# Fitting a minibinder to the acidic face of a HicB antitoxin

How do you grip a surface that mixes negative charge with greasy patches? Carboxylates invite salt bridges but are costly to pull out of water, while hydrophobic side chains need a snug cover. That is the problem posed by this site on a type II toxin-antitoxin system HicB family antitoxin from Bacillota. All structures and binding effects here come from computation, not laboratory tests.

The target sequence: MNIDNFFGYSVRLNQLSEVDGGGWIASIPELRGCLADGQTPDEAYEELKTVLEFWLQVAKEEEKVVPQPMFYETIEYSGRIMLRMPKNLHRILAERAEHEGVSLNQYMVSLLSYNAGRLEQTATKSRNECRGHRRR

The starting 89-residue minibinder: PSELEKFYRRIIKKRIRIFSRLLRRHLRGNERDPGSIPGLSEEQVETIRRYIRRGEEILRDGSYSLEELESFARDQYRFYLRLVEEAER

Backbone model:
């Protein structure tokens, strides 16, 4: 059985450090746990085809919902994520949200929105100053 | 060996490499890189070691039936997917 393509799923390639044994990891972000390794990017890519075949078989047997592929140009974001954080940070954010009279989620969204807006402003300034990491 | 036997052996072999990498990162994070390892429990670590040992035995011994290879490959992968799901909580 041969899978010739990835049916619209994205493929991510990452080089592994020598401490991790070297080589490459190929993965499909939409399909959690669908990843393979190889000594070269091509090997990892080809091995990922084999793993995808097996991932789909296991998912079918477990009656899991298989996420639809997000073709490169049609990325949809749900706006929902699961976030793990240190217990101390969780306490601090919860206490501050209570002090402000808002929910934890609302407080966190405000912080993220403010900082994301600041990063956008900083990027715009750098472009206007003809910025480059190499200082062109 | 049949095409299906080759397929399951390949799956088992690659997952052993992934598990070994998980263990190395877990041990390194506890001793060298604080906060770099998601909290694998002692029981999960021992289970990972057991899958590695059993998988290596299966790959060395050509006497295992197709059904045995398939069953192990599925159990190994189901456990791995559970680890991935739990790490996201």
């Amino acid at each position: 059985m041969n899978i010739d393509n990835f049916f619209g799923y994205s493929v991510r390639l990452n080089q592994l450090s020598e401490v991790d044994g070297g080589g490459w990891i190929a993965s499909i972000p939409e399909l959690r746990g669908c990843l393979a390794d190889g000594q070269t990017p091509d090997e990892a890519y080809e091995e990922l085809k084999t793993v995808l075949e097996f991932w789909l078989q296991v998912a079918k047997e477990e009656e899991k919902v298989v996420p639809q592929p997000m073709f490169y140009e049609t990325i949809e974001y749900s706006g929902r994520i699961m976030l793990r954080m240190p217990k101390n940070l969780h306490r601090i954010l919860a206490e501050r949200a209570e002090h402000e009279g808002v929910s934890l989620n609302q407080y966190m969204v405000s912080l993220l929105s403010y900082n994301a807006g600041r990063l956008e402003q900083t990027a715009t300034k750098s472009r206007n100053e003809c910025r480059g990491h190499r200082r062109r | 060996p049949s095409e299906l036997e080759k397929f399951y052996r390949r799956i088992i072999k690659k997952r052993i490499r992934i598990f070994s990498r998980l263990l190395r990162r877990h041990l390194r994070g506890n001793e060298r890189d604080p906060g770099s390892i998601p909290g694998l429990s002692e029981e999960q670590v021992e289970t990972i070691r057991r899958y590695i040992r059993r998988g290596e035995e299966i790959l060395r011994d050509g006497s295992y039936s197709l059904e045995e290879l398939e069953s192990f490959a599925r159990d190994q992968y189901r456990f791995y997917l559970r680890l991935v799901e739990e790490a996201e909580r």

The binder meets the target with helices 1 and 3. Each variant adds swaps to the template, meaning the best design so far, and is compared with it. Swaps come in pairs, so neither partner can take sole credit or blame.

## The charged rim

The Arg17Lys + Arg25Leu variant's predicted grip on the target is looser than before. In helix 1, lysine preserves position 17's salt bridge to the target's Asp37, but leucine cannot replace Arg25's bridge to the target's Asp20 and finds no lasting partner. The binder's Arg28 also leaves the target's Val19, so reduced contact with that loop may contribute.

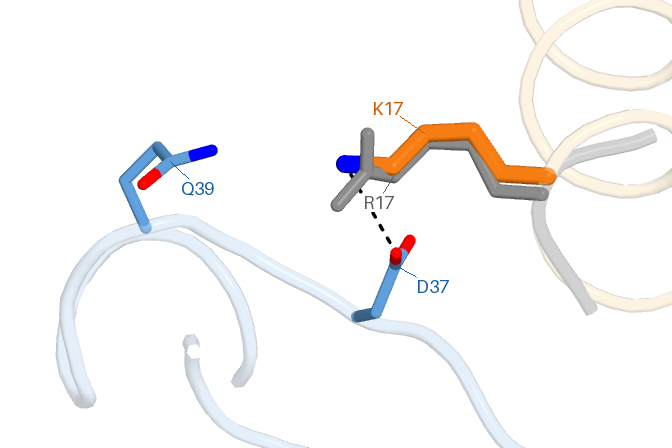
Arg17Lys near the target's Asp37 and Gln39, with the old side chain gray, the new one orange and target residues blue. In every panel, a dashed line is a polar contact in that particular model; some don't hold up in repeat predictions, and the text doesn't count them.

Carrying Arg24His + Arg74Gln, the modelled complex appears far less stable than the template, and no reliable binding arrangement emerges. Arg24 in helix 1 only grazes the target's Val19–Gly21 loop. Arg74 in helix 3 does more, lying against the target's Phe54, hydrogen bonding to Gln57 and pairing with Glu61. Shorter, neutral glutamine cannot form that ion pair, a plausible cost.

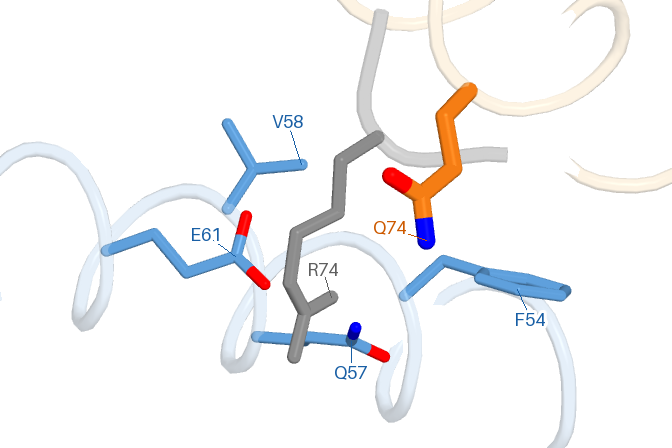
Arg74Gln with the target's Phe54, Gln57, Val58 and Glu61.

With Lys14Tyr + Glu88Phe, the binder's predicted hold loosens. In helix 1, Tyr14 rests against the target's Asp37 and Glu47 but gives up lysine's salt bridge to Glu43. In helix 3, Phe88 still touches the target's Arg32, with a backbone hydrogen bond instead of a salt bridge. The binder's Arg15 and Arg21 also lose hydrogen bonds to the target backbone, suggesting that the rings disturb the fit.

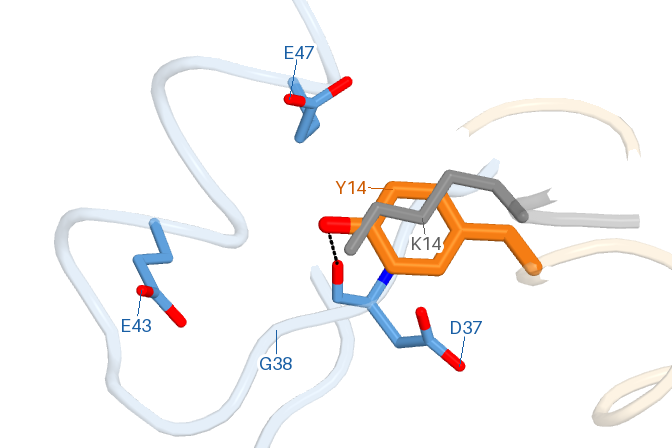
Lys14Tyr beside the target's Asp37, Glu43 and Glu47.

Owing to Arg28Val + Arg74Met, the complex is predicted to weaken. Valine in helix 1 is too short to maintain Arg28's contacts with the target's Val19 and Asp20, although the binder's Arg24 takes them over. Methionine in helix 3 stays against the target's Phe54 and Gln57 but cannot pair with Glu61. Nonpolar contact alone may be insufficient there.

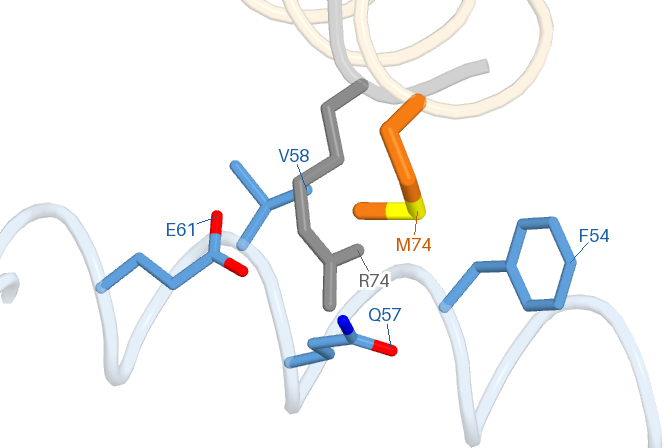
Arg74Met with the target's Phe54, Gln57 and Glu61.

## Along the helices and out to the target's loops

The expected effect of Leu4Glu + Arg78Thr on affinity is beneficial. Position 4, early in helix 1, has no persistent target contact in either form. In helix 3, Arg78's salt bridges to the target's Glu61 and Glu62 give way to a threonine that just brushes Val58, while the binder's Arg74 loses touch with the target's Phe54 and Gln57. These contacts do not explain the gain. Both swaps enter the template.

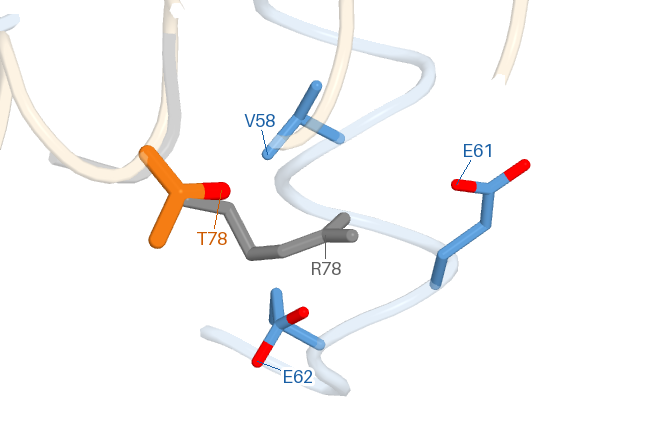
Arg78Thr near the target's Val58, Glu61 and Glu62.

Arg25Glu + Glu85Lys makes predicted binding much weaker, leaving the binder's placement uncertain. Arg25 in helix 1 pairs with the target's Asp20, and Glu85 in helix 3 with the target's Lys64. Reversing both charges would set like against like at each spot, so repulsion is a likely explanation.

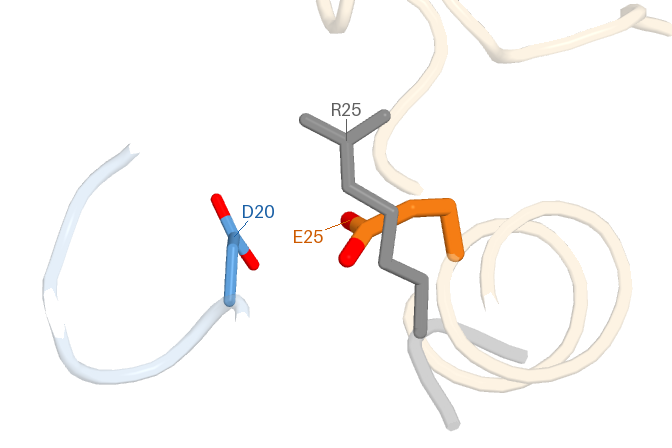
Arg25Glu beside the target's Asp20.

The Arg17Lys + Ala73Gly variant's computed grip is far looser, with no dependable docked structure. Lysine retains the charge that helix 1 offers the target's Asp37, though it has less hydrogen-bonding capacity than arginine. Glycine removes the methyl group touching the target's Phe54 and may destabilize helix 3. Arg17Lys has now accompanied two setbacks, but never alone.

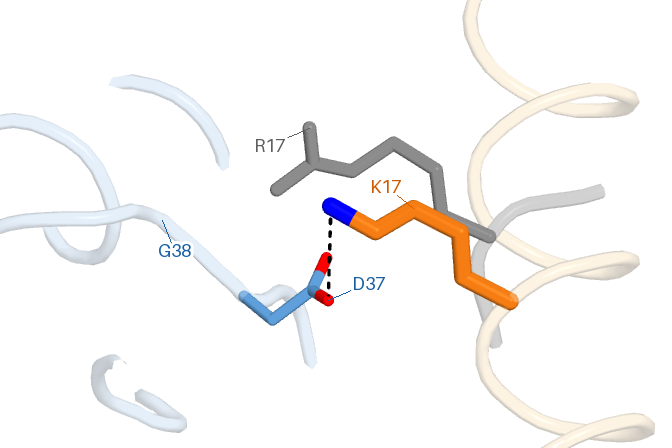
Arg17Lys near the target's Asp37 and Gly38.

Carrying Glu85Leu + Ala87Leu, the predicted complex appears much less stable than the template. Both sit late in helix 3. Leu85 leans on the target's Lys64 without glutamate's salt bridge, and position 87 stays off the interface. Far away, the binder's Phe7, Tyr8 and Ile11 lose contacts with the target's Glu53, Phe54 and Thr50, respectively. The added bulk may alter how the helices sit.

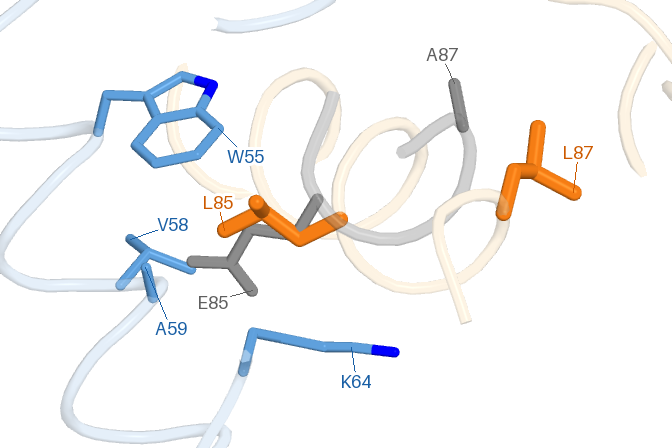
Glu85Leu + Ala87Leu near the target's Trp55, Val58 and Lys64, with the old binder overlaid on the new pose.

With Arg24Leu + Arg25Gln, the modelled hold tightens. In helix 1, Leu24 settles against the target's Asp20, which Arg24 only skimmed, while Gln25 gives up the salt bridge to it. The binder's following loop now joins in: Asn30 hydrogen bonds to the target's Asp20, and Pro34 meets the target's Leu16. That engagement may outweigh the lost bridge, along with another lost between binder Glu85 and target Lys64. Both swaps are carried forward.

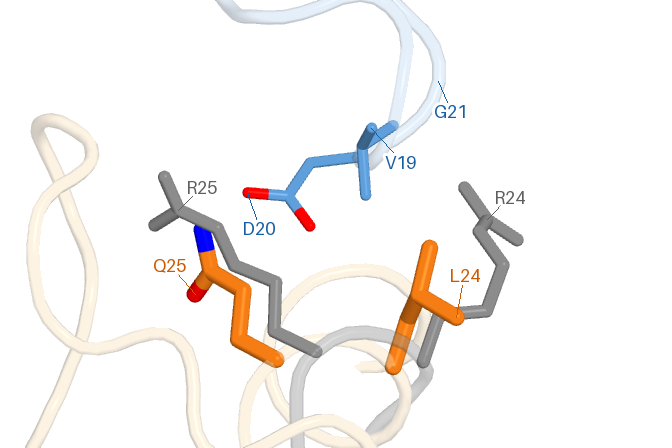
Arg24Leu + Arg25Gln beside the target's Val19, Asp20 and Gly21.

## Around the target's Phe54

Owing to Phe7Tyr + Pro34Lys, the complex weakens in the prediction. Tyr7 in helix 1 keeps the target's Thr50 and Phe54, adding a hydrogen bond to the latter's backbone, but leaves Glu53. In the binder's loop, Lys34 abandons proline's contacts with the target's Asn14 and Leu16, and Asn30 lets go of the target's Asp20. Proline's rigid ring may have been keeping that loop in position.

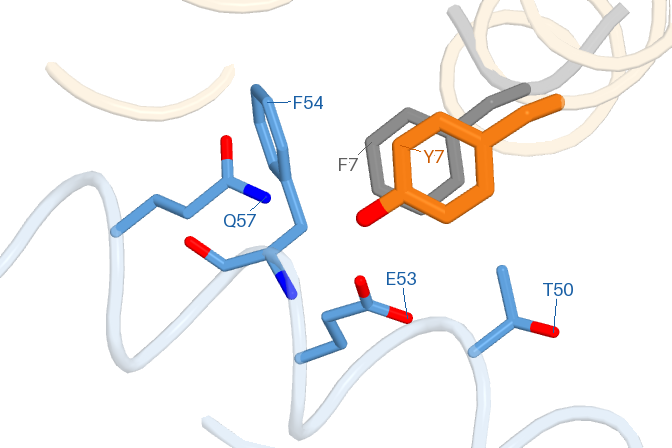
Phe7Tyr with the target's Thr50, Glu53 and Phe54.

For Arg21Ser + Tyr77Leu, the expected effect on affinity is strongly detrimental, and the binder shifts on the target. Arg21 in helix 1 spans the target's Leu16, Asp37 and the backbone of Asp20 and Gly22; little serine holds none of them. In helix 3, Leu77 still meets the target's Phe54 and Trp55 but lacks tyrosine's hydroxyl for bonding to the Gly33 backbone. These polar links probably help fix the binder's orientation.

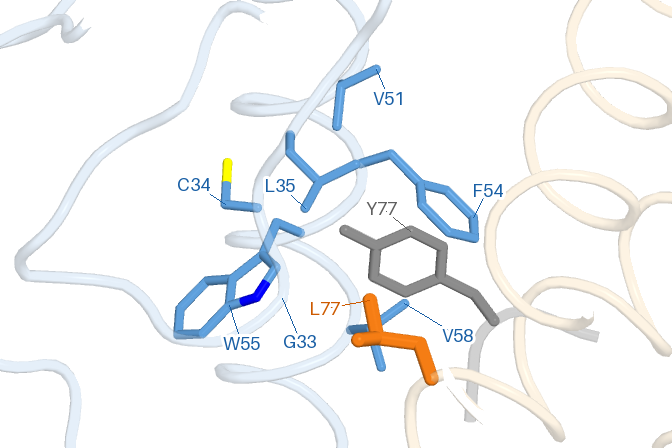
Tyr77Leu among the target's Gly33, Val51, Phe54, Trp55 and Val58.

Tyr8Met + Glu88Tyr makes computed binding far weaker, and no convincing complex forms. Tyr8 in helix 1 lies against the target's Phe54 and, in this template, hydrogen bonds to Gln57. Methionine offers neither ring nor hydroxyl. In helix 3, Tyr88 removes the charge that pairs with the target's Arg32. Either loss could matter.

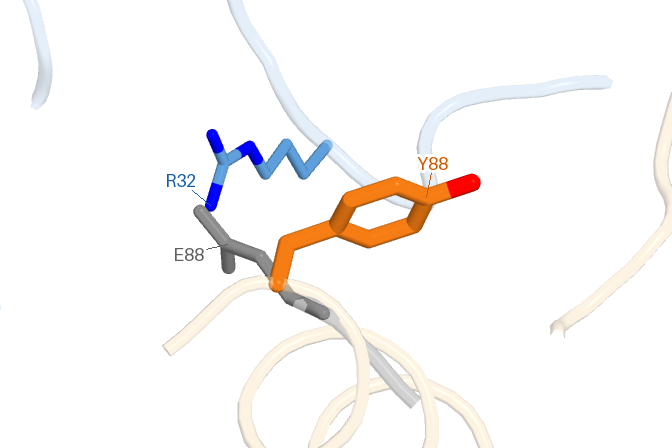
Glu88Tyr beside the target's Arg32.

## Where helix 1 meets the target's strand and helix

The Lys14Tyr + Arg21Glu variant's predicted grip is much looser, with no trustworthy placement. Both swaps remove positive charge from helix 1. Tyrosine brings a broad ring to where Lys14 touches the target's Glu47, and glutamate would face the target's Asp37 with a like charge. Repulsion, on top of losing Arg21's backbone hydrogen bonds, could account for the result.

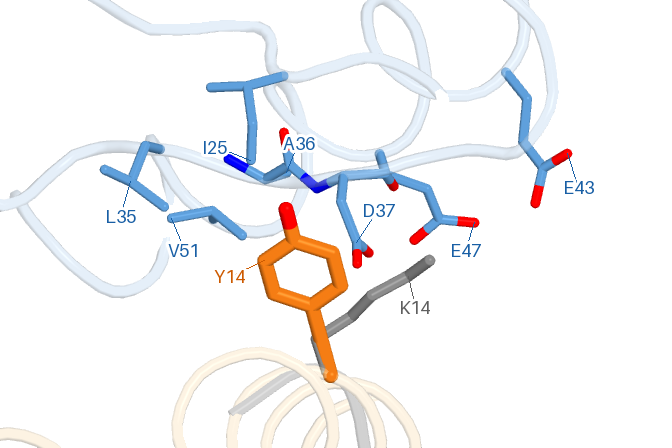
Lys14Tyr near the target's Ala36, Asp37, Glu47 and Val51, with the variant overlaid on the earlier pose.

Carrying Arg17Tyr + Tyr80Ala, the modelled complex appears far less stable than the template, and its geometry is unresolved. Tyrosine in helix 1 cannot reproduce Arg17's salt bridge to the target's Asp37. Alanine in helix 3 removes the ring covering the target's Gly33. Glycine leaves its backbone exposed, which plausibly suits a broad, flat partner.

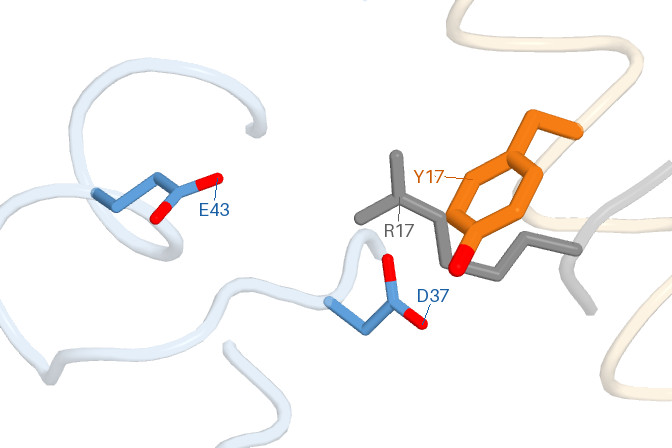
Arg17Tyr near the target's Asp37 and Glu43, with the variant overlaid on the earlier pose.

With Phe7Arg + Glu88Tyr, the predicted hold loosens sharply, and the binder finds no well-defined seat. Phe7 in helix 1 covers the target's Thr50, Glu53 and Phe54. Arginine could in principle pair with Glu53, but is a poor substitute for a nonpolar ring. Tyr88 again forfeits helix 3's salt bridge to the target's Arg32, so either swap may be responsible.

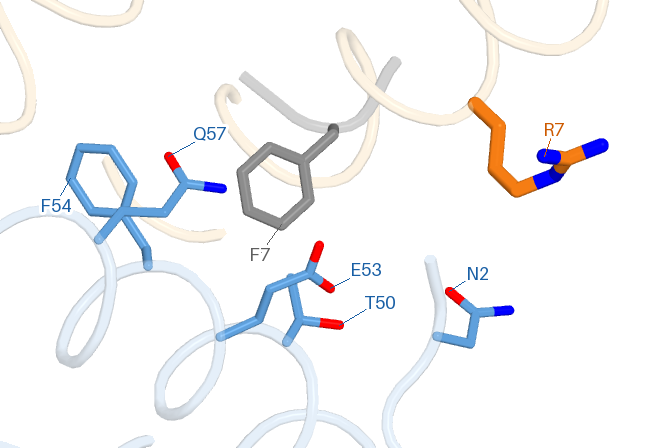
Phe7Arg near the target's Thr50, Glu53 and Phe54, with the variant overlaid on the earlier pose.

Owing to Lys14Ile + Glu88Asp, the complex is expected to strengthen. Lys14 in this template touches only the target's Glu47, whereas isoleucine also nestles against Ala36, Thr50 and Val51. This spot seems to suit a compact hydrophobe better than a long amine or a bulky tyrosine. Nearby in helix 1, Arg17 gains a salt bridge to the target's Glu47 and Ile18 reaches the target's Ala36. In helix 3, the shorter Asp88 preserves the bridge to the target's Arg32. This variant becomes the template.

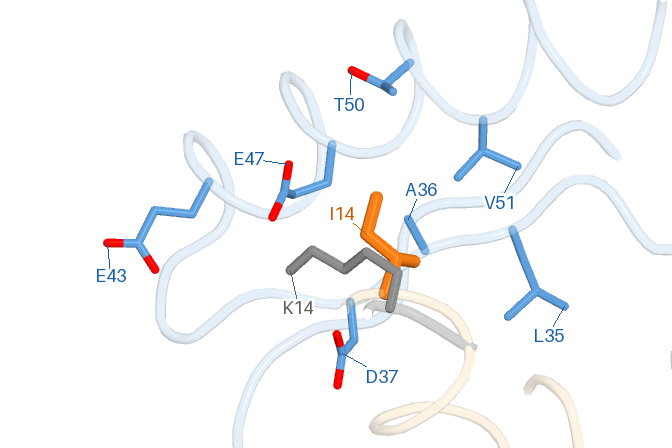
Lys14Ile among the target's Ala36, Glu47, Thr50 and Val51.

The computed effect of Phe7Asp + Tyr80Leu on affinity is severely detrimental, with no credible bound structure. Aspartate strips helix 1 of its ring against the target's Phe54 and would put negative charge near Glu53. In helix 3, leucine stays hydrophobic but probably cannot match Tyr80's flat cover over the target's Gly33 and Leu35.

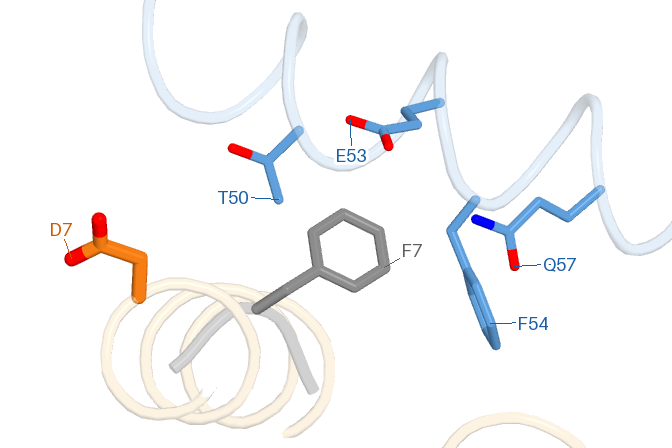
Phe7Asp near the target's Thr50, Glu53 and Phe54, with the variant overlaid on the earlier pose.

Ile11Lys + Ile14Arg makes predicted binding much weaker. Both new helix 1 side chains form salt bridges with the target's Glu47; Lys11 also hydrogen bonds to the target's Thr50, and Arg14 to its Asp37 backbone. But the isoleucines' contacts with the target's Ala36, Val51 and Phe54 disappear. The new polar bonds apparently cannot repay the lost hydrophobic packing.

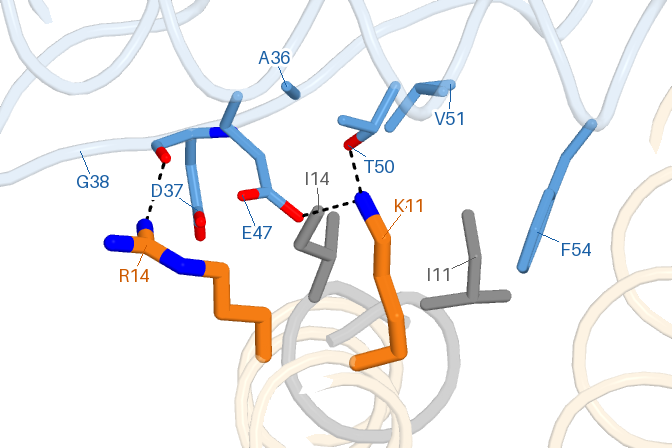
Ile11Lys + Ile14Arg among the target's Ala36, Asp37, Glu47, Thr50, Val51 and Phe54.

## The whole interface

The best design overall carries Leu4Glu + Lys14Ile + Arg24Leu + Arg25Gln + Arg78Thr + Glu88Asp. It is predicted to bind far better than the starting design, with a confidently modelled interface.

Its sequence: PSEEEKFYRRIIKIRIRIFSRLLLQHLRGNERDPGSIPGLSEEQVETIRRYIRRGEEILRDGSYSLEELESFARDQYTFYLRLVEEADR

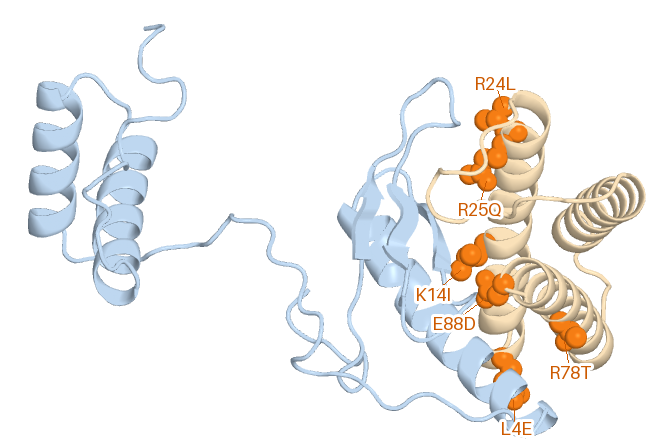
The final complex, with the target pale blue, the binder pale orange and side chains that differ from the start as orange spheres.

The predictions favor a hydrophobic center. On the binder, that means rings at Phe7 and Tyr8 and a small Ala73 against the target's Phe54, with isoleucines at 11, 14 and 18 covering the surface from the target's Phe54 across to Leu35 and Ala36. Binder Tyr77 and Tyr80 supply flat rings near the target's Gly33, with Tyr77 also bonding to its backbone.

Around that center, they favor selected charges: binder arginines at 17 and 21 for the target's Asp37, at 28 for Asp20 and at 74 for Glu61, plus an acid at 88 for the target's Arg32. Binder Leu24, Asn30 and Pro34 complete the fit near the target's Leu16 and Asp20.

They disfavor charges at binder positions 7, 11 and 14, aromatic rings at 14 and 88, smaller side chains at 77 and 80, and acids facing the target's aspartates. Not every salt bridge needs preserving, since those from binder positions 25, 78 and 85 all disappear along the way. With every swap tested in a pair, each preference remains an inference, but together they suggest covering the greasy patch first and matching charges around it.